# Tuning a nanobody against a YokE-like PH domain

The starting design was a 121-residue nanobody set against a helical patch and neighbouring strands of a YokE-like PH domain-containing protein from Clostridiaceae. All structures here were predicted, and all binding outcomes were computed from them rather than measured.

Target sequence: MDRRSQITEQIENLDGANAFIRRGDYFLVALLPDILSDGENIERIAKGIYLNVWGLLIATDRRVIFIGKNYNTMHDVNYGEWTFHEISSMTHQKGFIFGKIIIEVQGSRKEIHQIPNSQARGFCEYVENHSTVPV

Starting nanobody: QVQLVESGGGLVQAGGSLRLSCAASGFTNDILITRWYRQAPGKEREWVAAIIPLIGRTYYADSVKGRFTISRDNAKNTVYLQMNSLKPEDTAVYYCNVLILVDDDEPEEYWGQGTQVTVSA

Predicted structure:
């Protein structure tokens, strides 16, 4: 199975994959085979708003990635990447149906908004269990 | 109408350098990713490097890290592969590959014809 198919299958099998796979999201998924290292697996996904752009928040076995398409700037991609070593905390701030994730990265605060509470909770639990652990 | 043309291949002694070029023309949509692949005789085609200009990132296979550099010249719509410290095992046909979005944000790939690189001991 080629790398693109493996990644697509991983995304389809994860919680929230149906909400993720829309016509406008295929562009973002198509970038992942080149972004991810050989053997890097996607373990959690969520959709939310980072820097005013809807996109994918992805936790792998190595890092957290945000990738979103900024239609206001004519095809720009908003991209963020934080290794588990760089993340000092990742917390879920619960809302009614949608909450947010707050990422503390080396003294910088990043916020991802409008994430379904269940996706945000599972995402944060995964990352907290894998970040800040001494190697 | 859409064309990818590789150039810059040739014969070089081990330890030498070559710079490959991939010139793209006839594309009406933005190129999202440009990649280099290579295929040695009797082997499967293998990925070598990629550049994703919109996120400002370059990626390399472990076998070429530190020796090869992928770069892009926006003014010429050309992507380069600078290959240094070449080894006989780098001998292959090198292919340029691009990913573009077509109608309804569907990704499509296009391939070049290939350029031969031969590294002699």
């Amino acid at each position: 199975m080629d790398r693109r198919s493996q990644i697509t299958e991983q995304i389809e099998n994860l919680d929230g994959a149906n909400a993720f796979i829309r016509r406008g999201d295929y562009f973002l998924v198509a970038l992942l085979p080149d972004i991810l290292s050989d053997g890097e697996n996607i373990e959690r996904i969520a959709k939310g708003i980072y820097l005013n752009v809807w996109g994918l928040l992805i936790a792998t076995d190595r890092r957290v990635i945000f990738i979103g398409k900024n239609y206001n700037t004519m095809h720009d991609v908003n991209y963020g990447e934080w290794t588990f070593h760089e993340i000092s905390s990742m917390t879920h701030q619960k809302g009614f149906i949608f909450g947010k994730i707050i990422i503390e990265v080396q003294g910088s605060r990043k916020e991802i908004h409008q994430i379904p509470n269940s996706q945000a909770r599972g995402f944060c639990e995964y990352v907290e269990n894998h970040s800040t652990v001494p190697v | 109408q859409v064309q990818l043309v590789e150039s810059g291949g040739g014969l070089v002694q081990a330890g030498g350098s070559l710079r490959l070029s991939c010139a793209a023309s006839g594309f009406t949509n933005d190129i999202l990713i440009t990649r280099w692949y290579r295929q040695a005789p009797g082997k499967e085609r293998e990925w070598v490097a990629a550049i994703i200009p919109l996120i400002g990132r370059t990626y390399y296979a472990d076998s070429v890290k530190g020796r090869f550099t992928i770069s892009r010249d926006n003014a010429k719509n050309t992507v380069y592969l600078q290959m240094n410290s070449l080894k006989p095992e780098d001998t292959a046909v090198y292919y340029c590959n691009v990913l573009i979005l077509v109608d309804d944000d569907e990704p499509e790939e296009y391939w070049g014809q290939g350029t031969q690189v031969t590294v002699s001991a």

Numbering runs sequentially along each chain, not by an antibody scheme.

In CDR1, L32 and I33 rested on the target's F27, L31 and D34, and R35 formed a salt bridge with that same D34. CDR2 covered the target's I35, V77 and Y79, with R57 reaching its E81. CDR3 lay over the target's F27 and A30 and offered acidic side chains to its R4, R23 and K69.

## R35N + Y59K

R35 paired with the target's D34, while Y59 in CDR2 leaned on its I35. In this variant, predicted binding was far weaker than in the starting design. No reliable pose emerged. Losing the salt bridge or the aromatic ring could have been responsible.

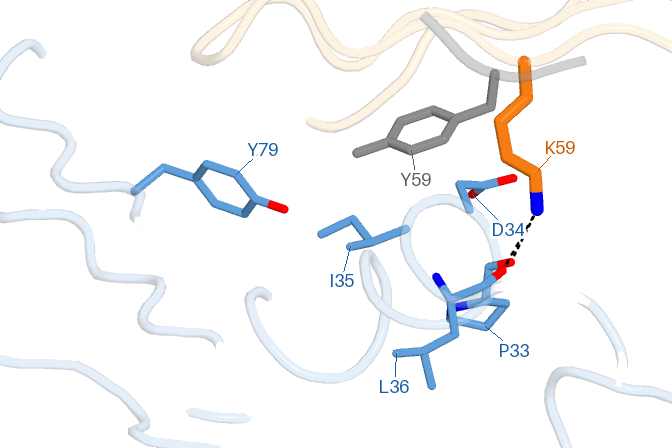
Y59K near the target's D34, I35 and Y79, with the old side chain gray, the new one orange and target residues blue. Dashes in these pictures mark polar contacts in a single prediction; the text follows the consensus of the predictions, so the two can differ.

## L32F + R35N

L32 sat against the target's F27, and R35 again gave up its pairing with D34. Grafting these changes onto the starting design greatly loosened its predicted grip. The complex could not be placed with confidence. The shared R35N was a suspect, since asparagine is short and uncharged.

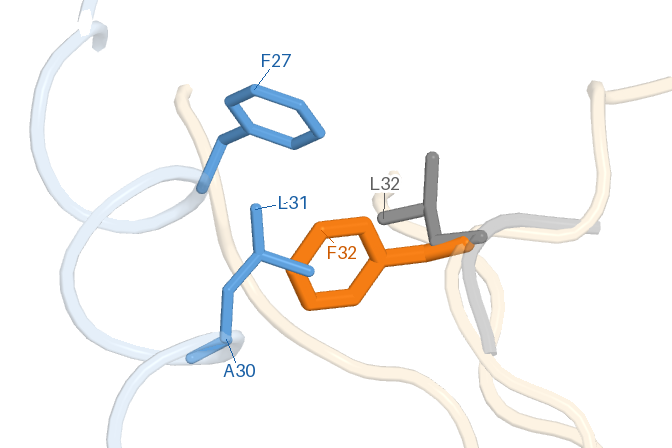
L32F near the target's F27, A30 and L31, with the variant laid onto the earlier pose.

## L32I + Y59F

L32 and Y59 touched the target's F27 and I35, respectively. The variant was predicted to bind less strongly. Both replacements kept those partners, and F59 and the nanobody's W47 also reached the target's D34. However, I55 left the target's I35 and L99 left its A30, so small changes of shape may have unsettled the surrounding packing.

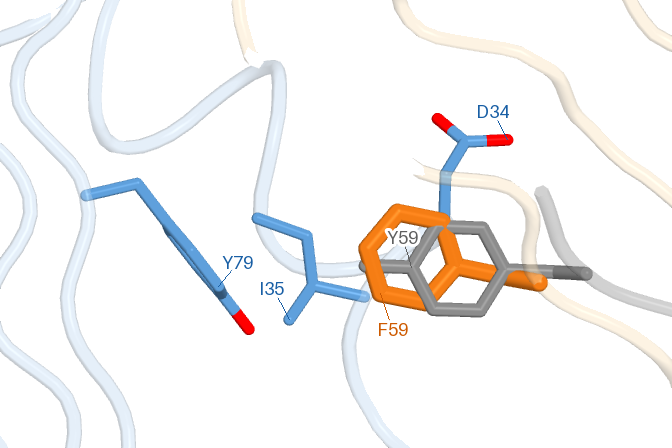
Y59F beside the target's D34, I35 and Y79.

## R35E + I55M

R35 held the target's D34, and I55 in CDR2 covered its I35, V77 and Y79. Together, the changes pushed predicted binding sharply downward and left no dependable pose. Glutamate would face a like charge at D34, a plausible cause, though the methionine was not tested alone.

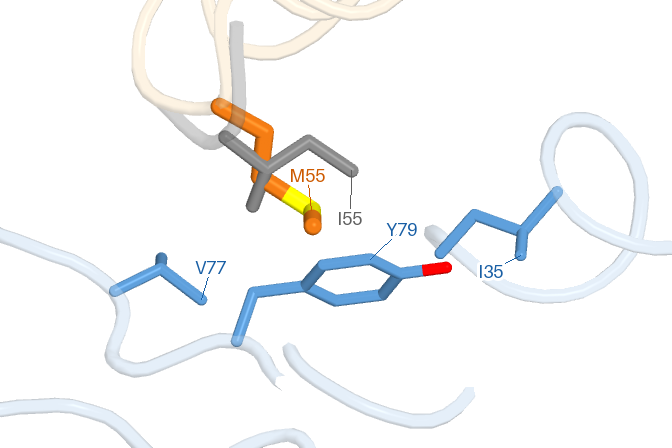
I55M near the target's I35, V77 and Y79, with the variant laid onto the earlier pose.

## L54F + D103S

L54 in CDR2 touched only the target's V77, and D103 in CDR3 had no lasting partner. Here the modelled association was stronger than in the starting design, making this the best design so far.

F54 spread across the target's L31, I67, K69 and V77, while S103 merely grazed its Y71. The nanobody's D30 gained a salt bridge to K69 and contact with M74, and L101 met Y71, although I55 slipped off I35 and V77. The larger ring probably filled the hydrophobic space between helix and strands, but the serine may have contributed too.

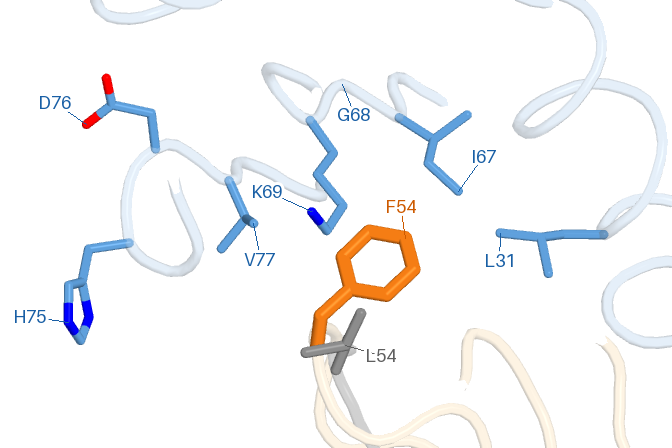
L54F among the target's L31, I67, K69 and V77.

## D30M + L32M

D30 in CDR1 now engaged the target's K69 and M74, and L32 still touched its F27. Putting methionine at both positions loosened the predicted grip relative to the best design so far. M32 added the target's L31 and V77, but M30 moved to its H75 and F54 lost K69. Extra hydrophobic contact apparently could not replace the charge pair.

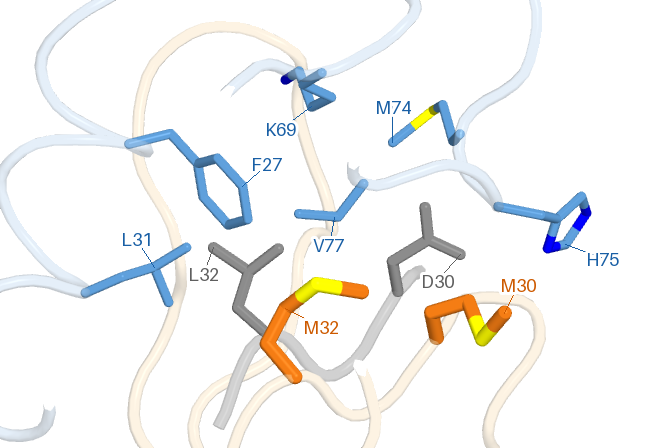
L32M and D30M near the target's F27, L31, K69, H75 and V77.

## D30E + R35H

D30 and R35 formed salt bridges with the target's K69 and D34, respectively. This variant was expected to bind far less strongly, and no trustworthy pose was found. Glutamate preserved its charge, whereas histidine is shorter than arginine and mostly neutral, making position 35 the likelier cause.

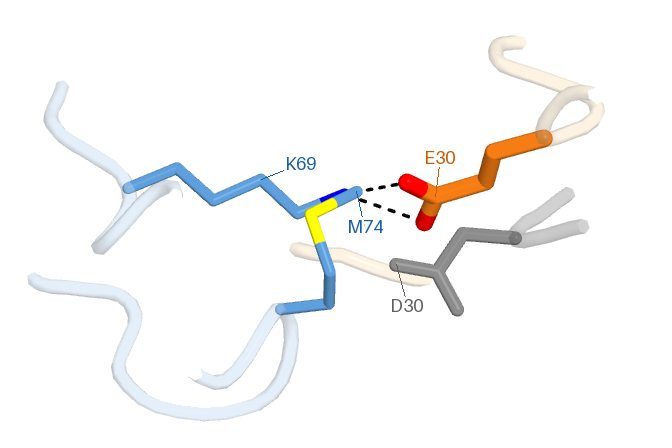
D30E near the target's K69 and M74.

## L32F + F54I

L32 rested on the target's F27, and F54 spanned its L31, I67, K69 and V77. The pair drove computed binding steeply down, with no settled pose to inspect. Isoleucine may have left a gap, or phenylalanine may have crowded F27.

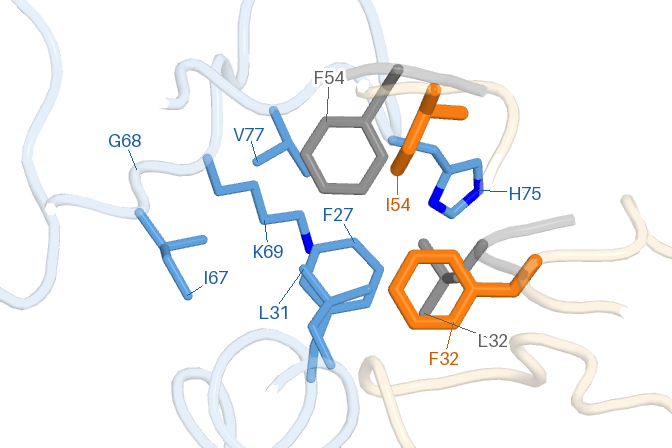
F54I and L32F near the target's F27, L31, I67, K69 and V77.

## F54V + D105W

F54 bridged the target's helix and strands, while D105 in CDR3 now paired with its R23. Predicted binding was weaker than in the best design so far. V54 retained only the target's V77, and W105 lay against R23 without a salt bridge. The nanobody's D30 also lost K69 and M74, suggesting that the ring at 54 helped seat CDR1.

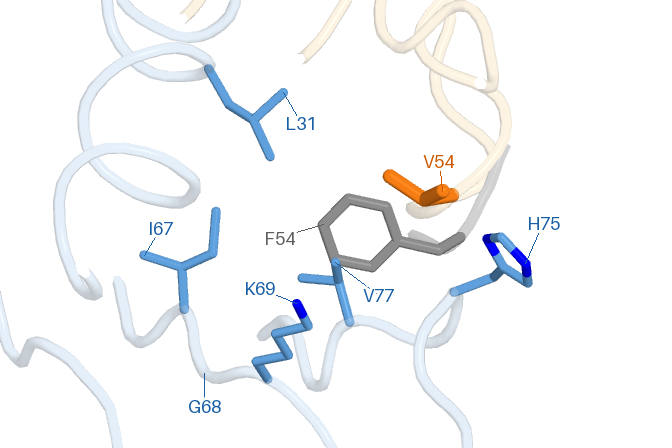
F54V near the target's L31, I67, K69 and V77.

## D30L + D105N

These aspartates paired with the target's K69 and R23, respectively. Neutralizing both weakened the modelled grip. The nanobody shifted, leaving L30 against the target's D76 and N105 just brushing its F27, while F54 lost K69. The missing charges had probably helped hold the orientation.

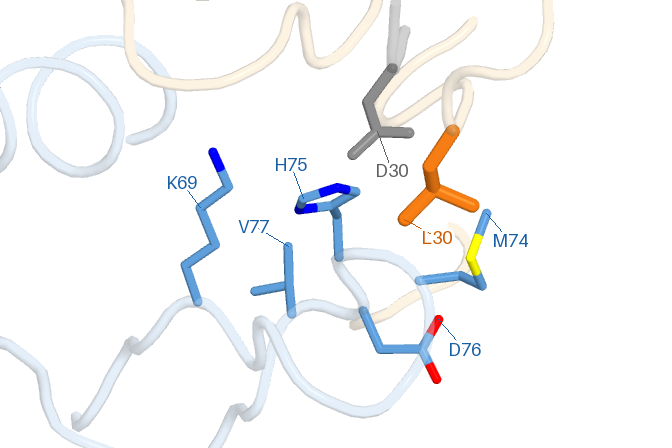
D30L near the target's K69, M74, H75 and D76.

## D105E + E106F

D105 paired with the target's R23, and E106 only skimmed its R23 and Y26. The variant was predicted to bind about as strongly as the best design so far and was not kept. E105 made only glancing contact, and F106 found no stable partner. The R23 salt bridge therefore looked dispensable.

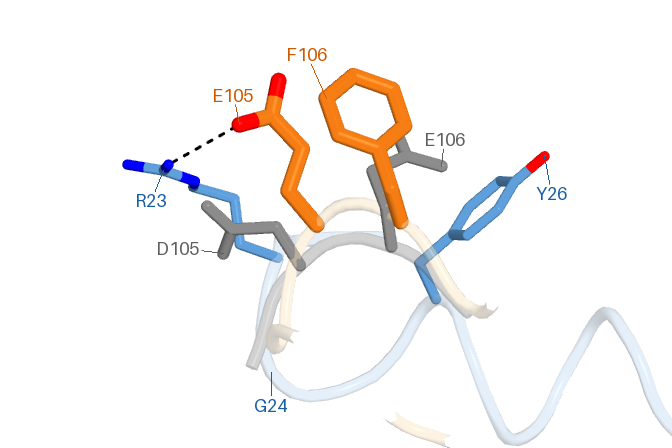
D105E and E106F near the target's R23, G24 and Y26.

## D30G + S103R

D30 met the target's K69 and M74, while S103 grazed its Y71. These changes pushed predicted binding downward. Neither new residue held a contact, the pose moved, and I33 came off the target's L31. Glycine, lacking a side chain, probably released the anchor on K69.

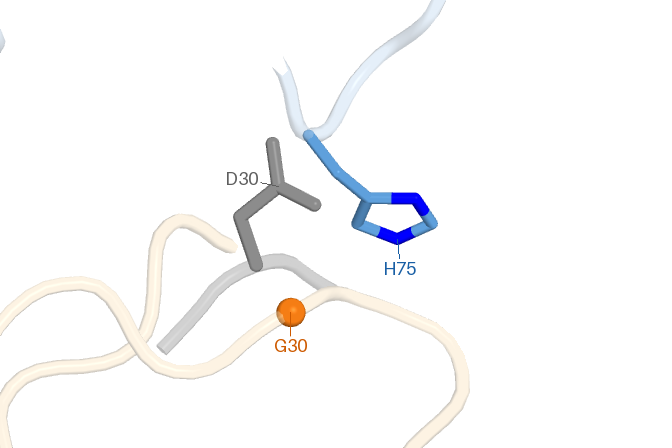
D30G near the target's H75, with the old binder laid onto the new pose.

## D30G + I55M

D30 was paired with the target's K69, and I55 rested on its Y79. Computed binding was weaker than in the best design so far. M55 added the target's I35, but G30 held nothing, the pose shifted and F54 lost K69. The repeated shift pointed toward the missing acid.

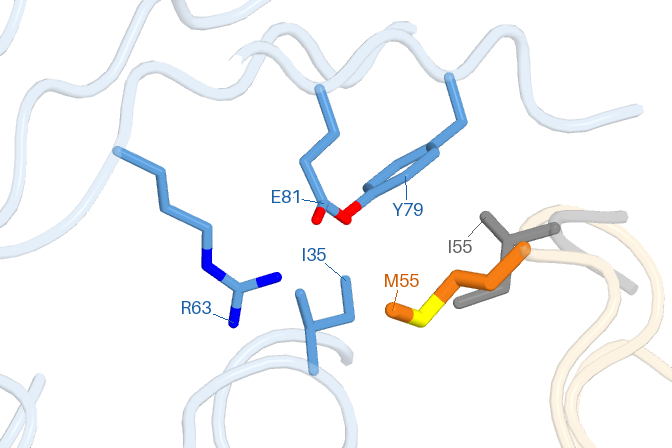
I55M near the target's I35, Y79 and E81, with the old binder laid onto the new pose.

## D30E + R57K

D30 engaged the target's K69 and M74, while R57 in CDR2 lay on its Y79 and paired with E81. Grafting in both changes improved the predicted grip, and the variant became the best design so far.

E30 kept both partners, and K57 kept Y79 but let go of E81. In CDR3, D104 and D105 gained backbone-to-backbone hydrogen bonds with the target's Y26 and F27, and P107 settled on its A30. A longer acid or a released E81 pairing may have let the loop seat better, but the contacts did not show which. The result also strengthened the case against R35H in the earlier D30E variant.

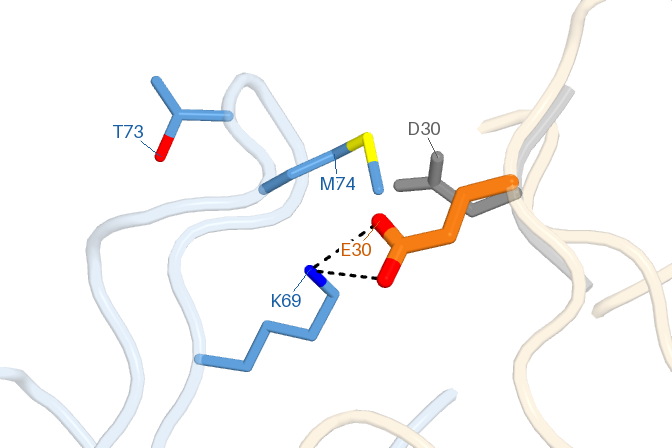
D30E beside the target's K69, T73 and M74.

## A50V + E109L

A50 in CDR2 only brushed the target's D34, and E109 in CDR3 no longer had a consistent partner. The variant was expected to bind much less strongly. V50 pressed on D34 and L109 stayed unengaged, while the pose shifted and E30 lost its salt bridge to the target's K69. The extra bulk at 50 may have levered the nanobody aside, though E109L could not be excluded.

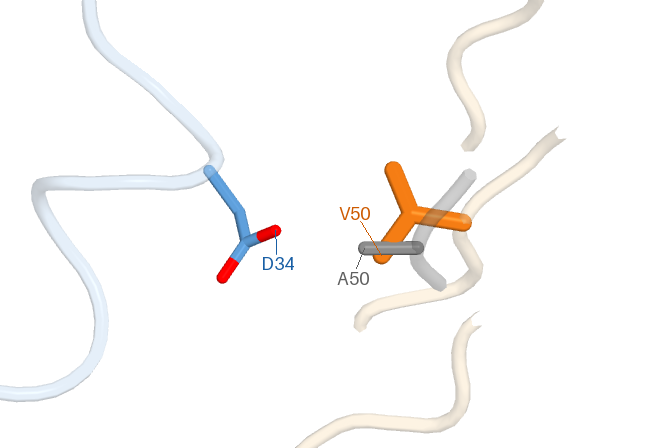
A50V beside the target's D34.

## D104T + E106D

D104 touched the target's G24 and Y71 and bonded to its Y26 backbone, while E106 grazed Y26. These changes left predicted binding about level and were not kept. T104 preserved those contacts and added a backbone bond to the target's F27, and D106 stayed unengaged. Meanwhile, D105 lost its own bond to F27 and P107 left A30, so gains and losses may have cancelled.

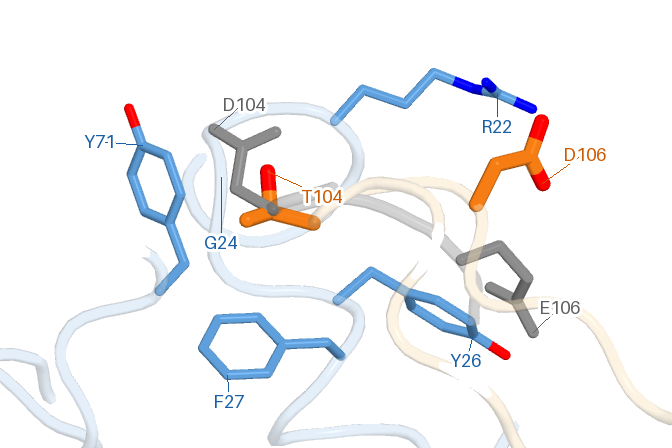
D104T and E106D near the target's G24, Y26, F27 and Y71.

## The final design

The overall best carried L54F + D103S and D30E + R57K. Its interface was modelled with confidence, and its predicted binding was far stronger than the starting design's.

Final nanobody: QVQLVESGGGLVQAGGSLRLSCAASGFTNEILITRWYRQAPGKEREWVAAIIPFIGKTYYADSVKGRFTISRDNAKNTVYLQMNSLKPEDTAVYYCNVLILVSDDEPEEYWGQGTQVTVSA

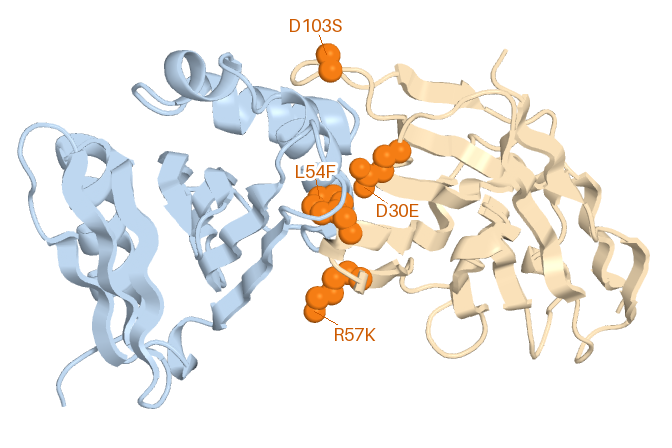
The final complex, with the target pale blue, the nanobody pale orange and the changed side chains as orange spheres.

## What this target wants

The predictions favored arginine at nanobody position 35 facing the target's D34, an acid at 30 facing its K69, and phenylalanine at 54 between its L31, I67, K69 and V77. Around these, L32, I33, I52, I55 and Y59 covered the target's F27, L31, I35 and Y79, with lysine at 57 also resting on Y79.

In CDR3, L101 and P107 packed against the target while positions 104 and 105 bonded through their backbones. Side chains at 104 to 106 showed some freedom, and the salt bridges to the target's R23 and E81 appeared optional.

The predictions argued against replacing R35, neutralizing position 30, shrinking F54 and, less certainly, enlarging A50 or altering L32 or Y59. Since every change came paired with another, these preferences remain inferences.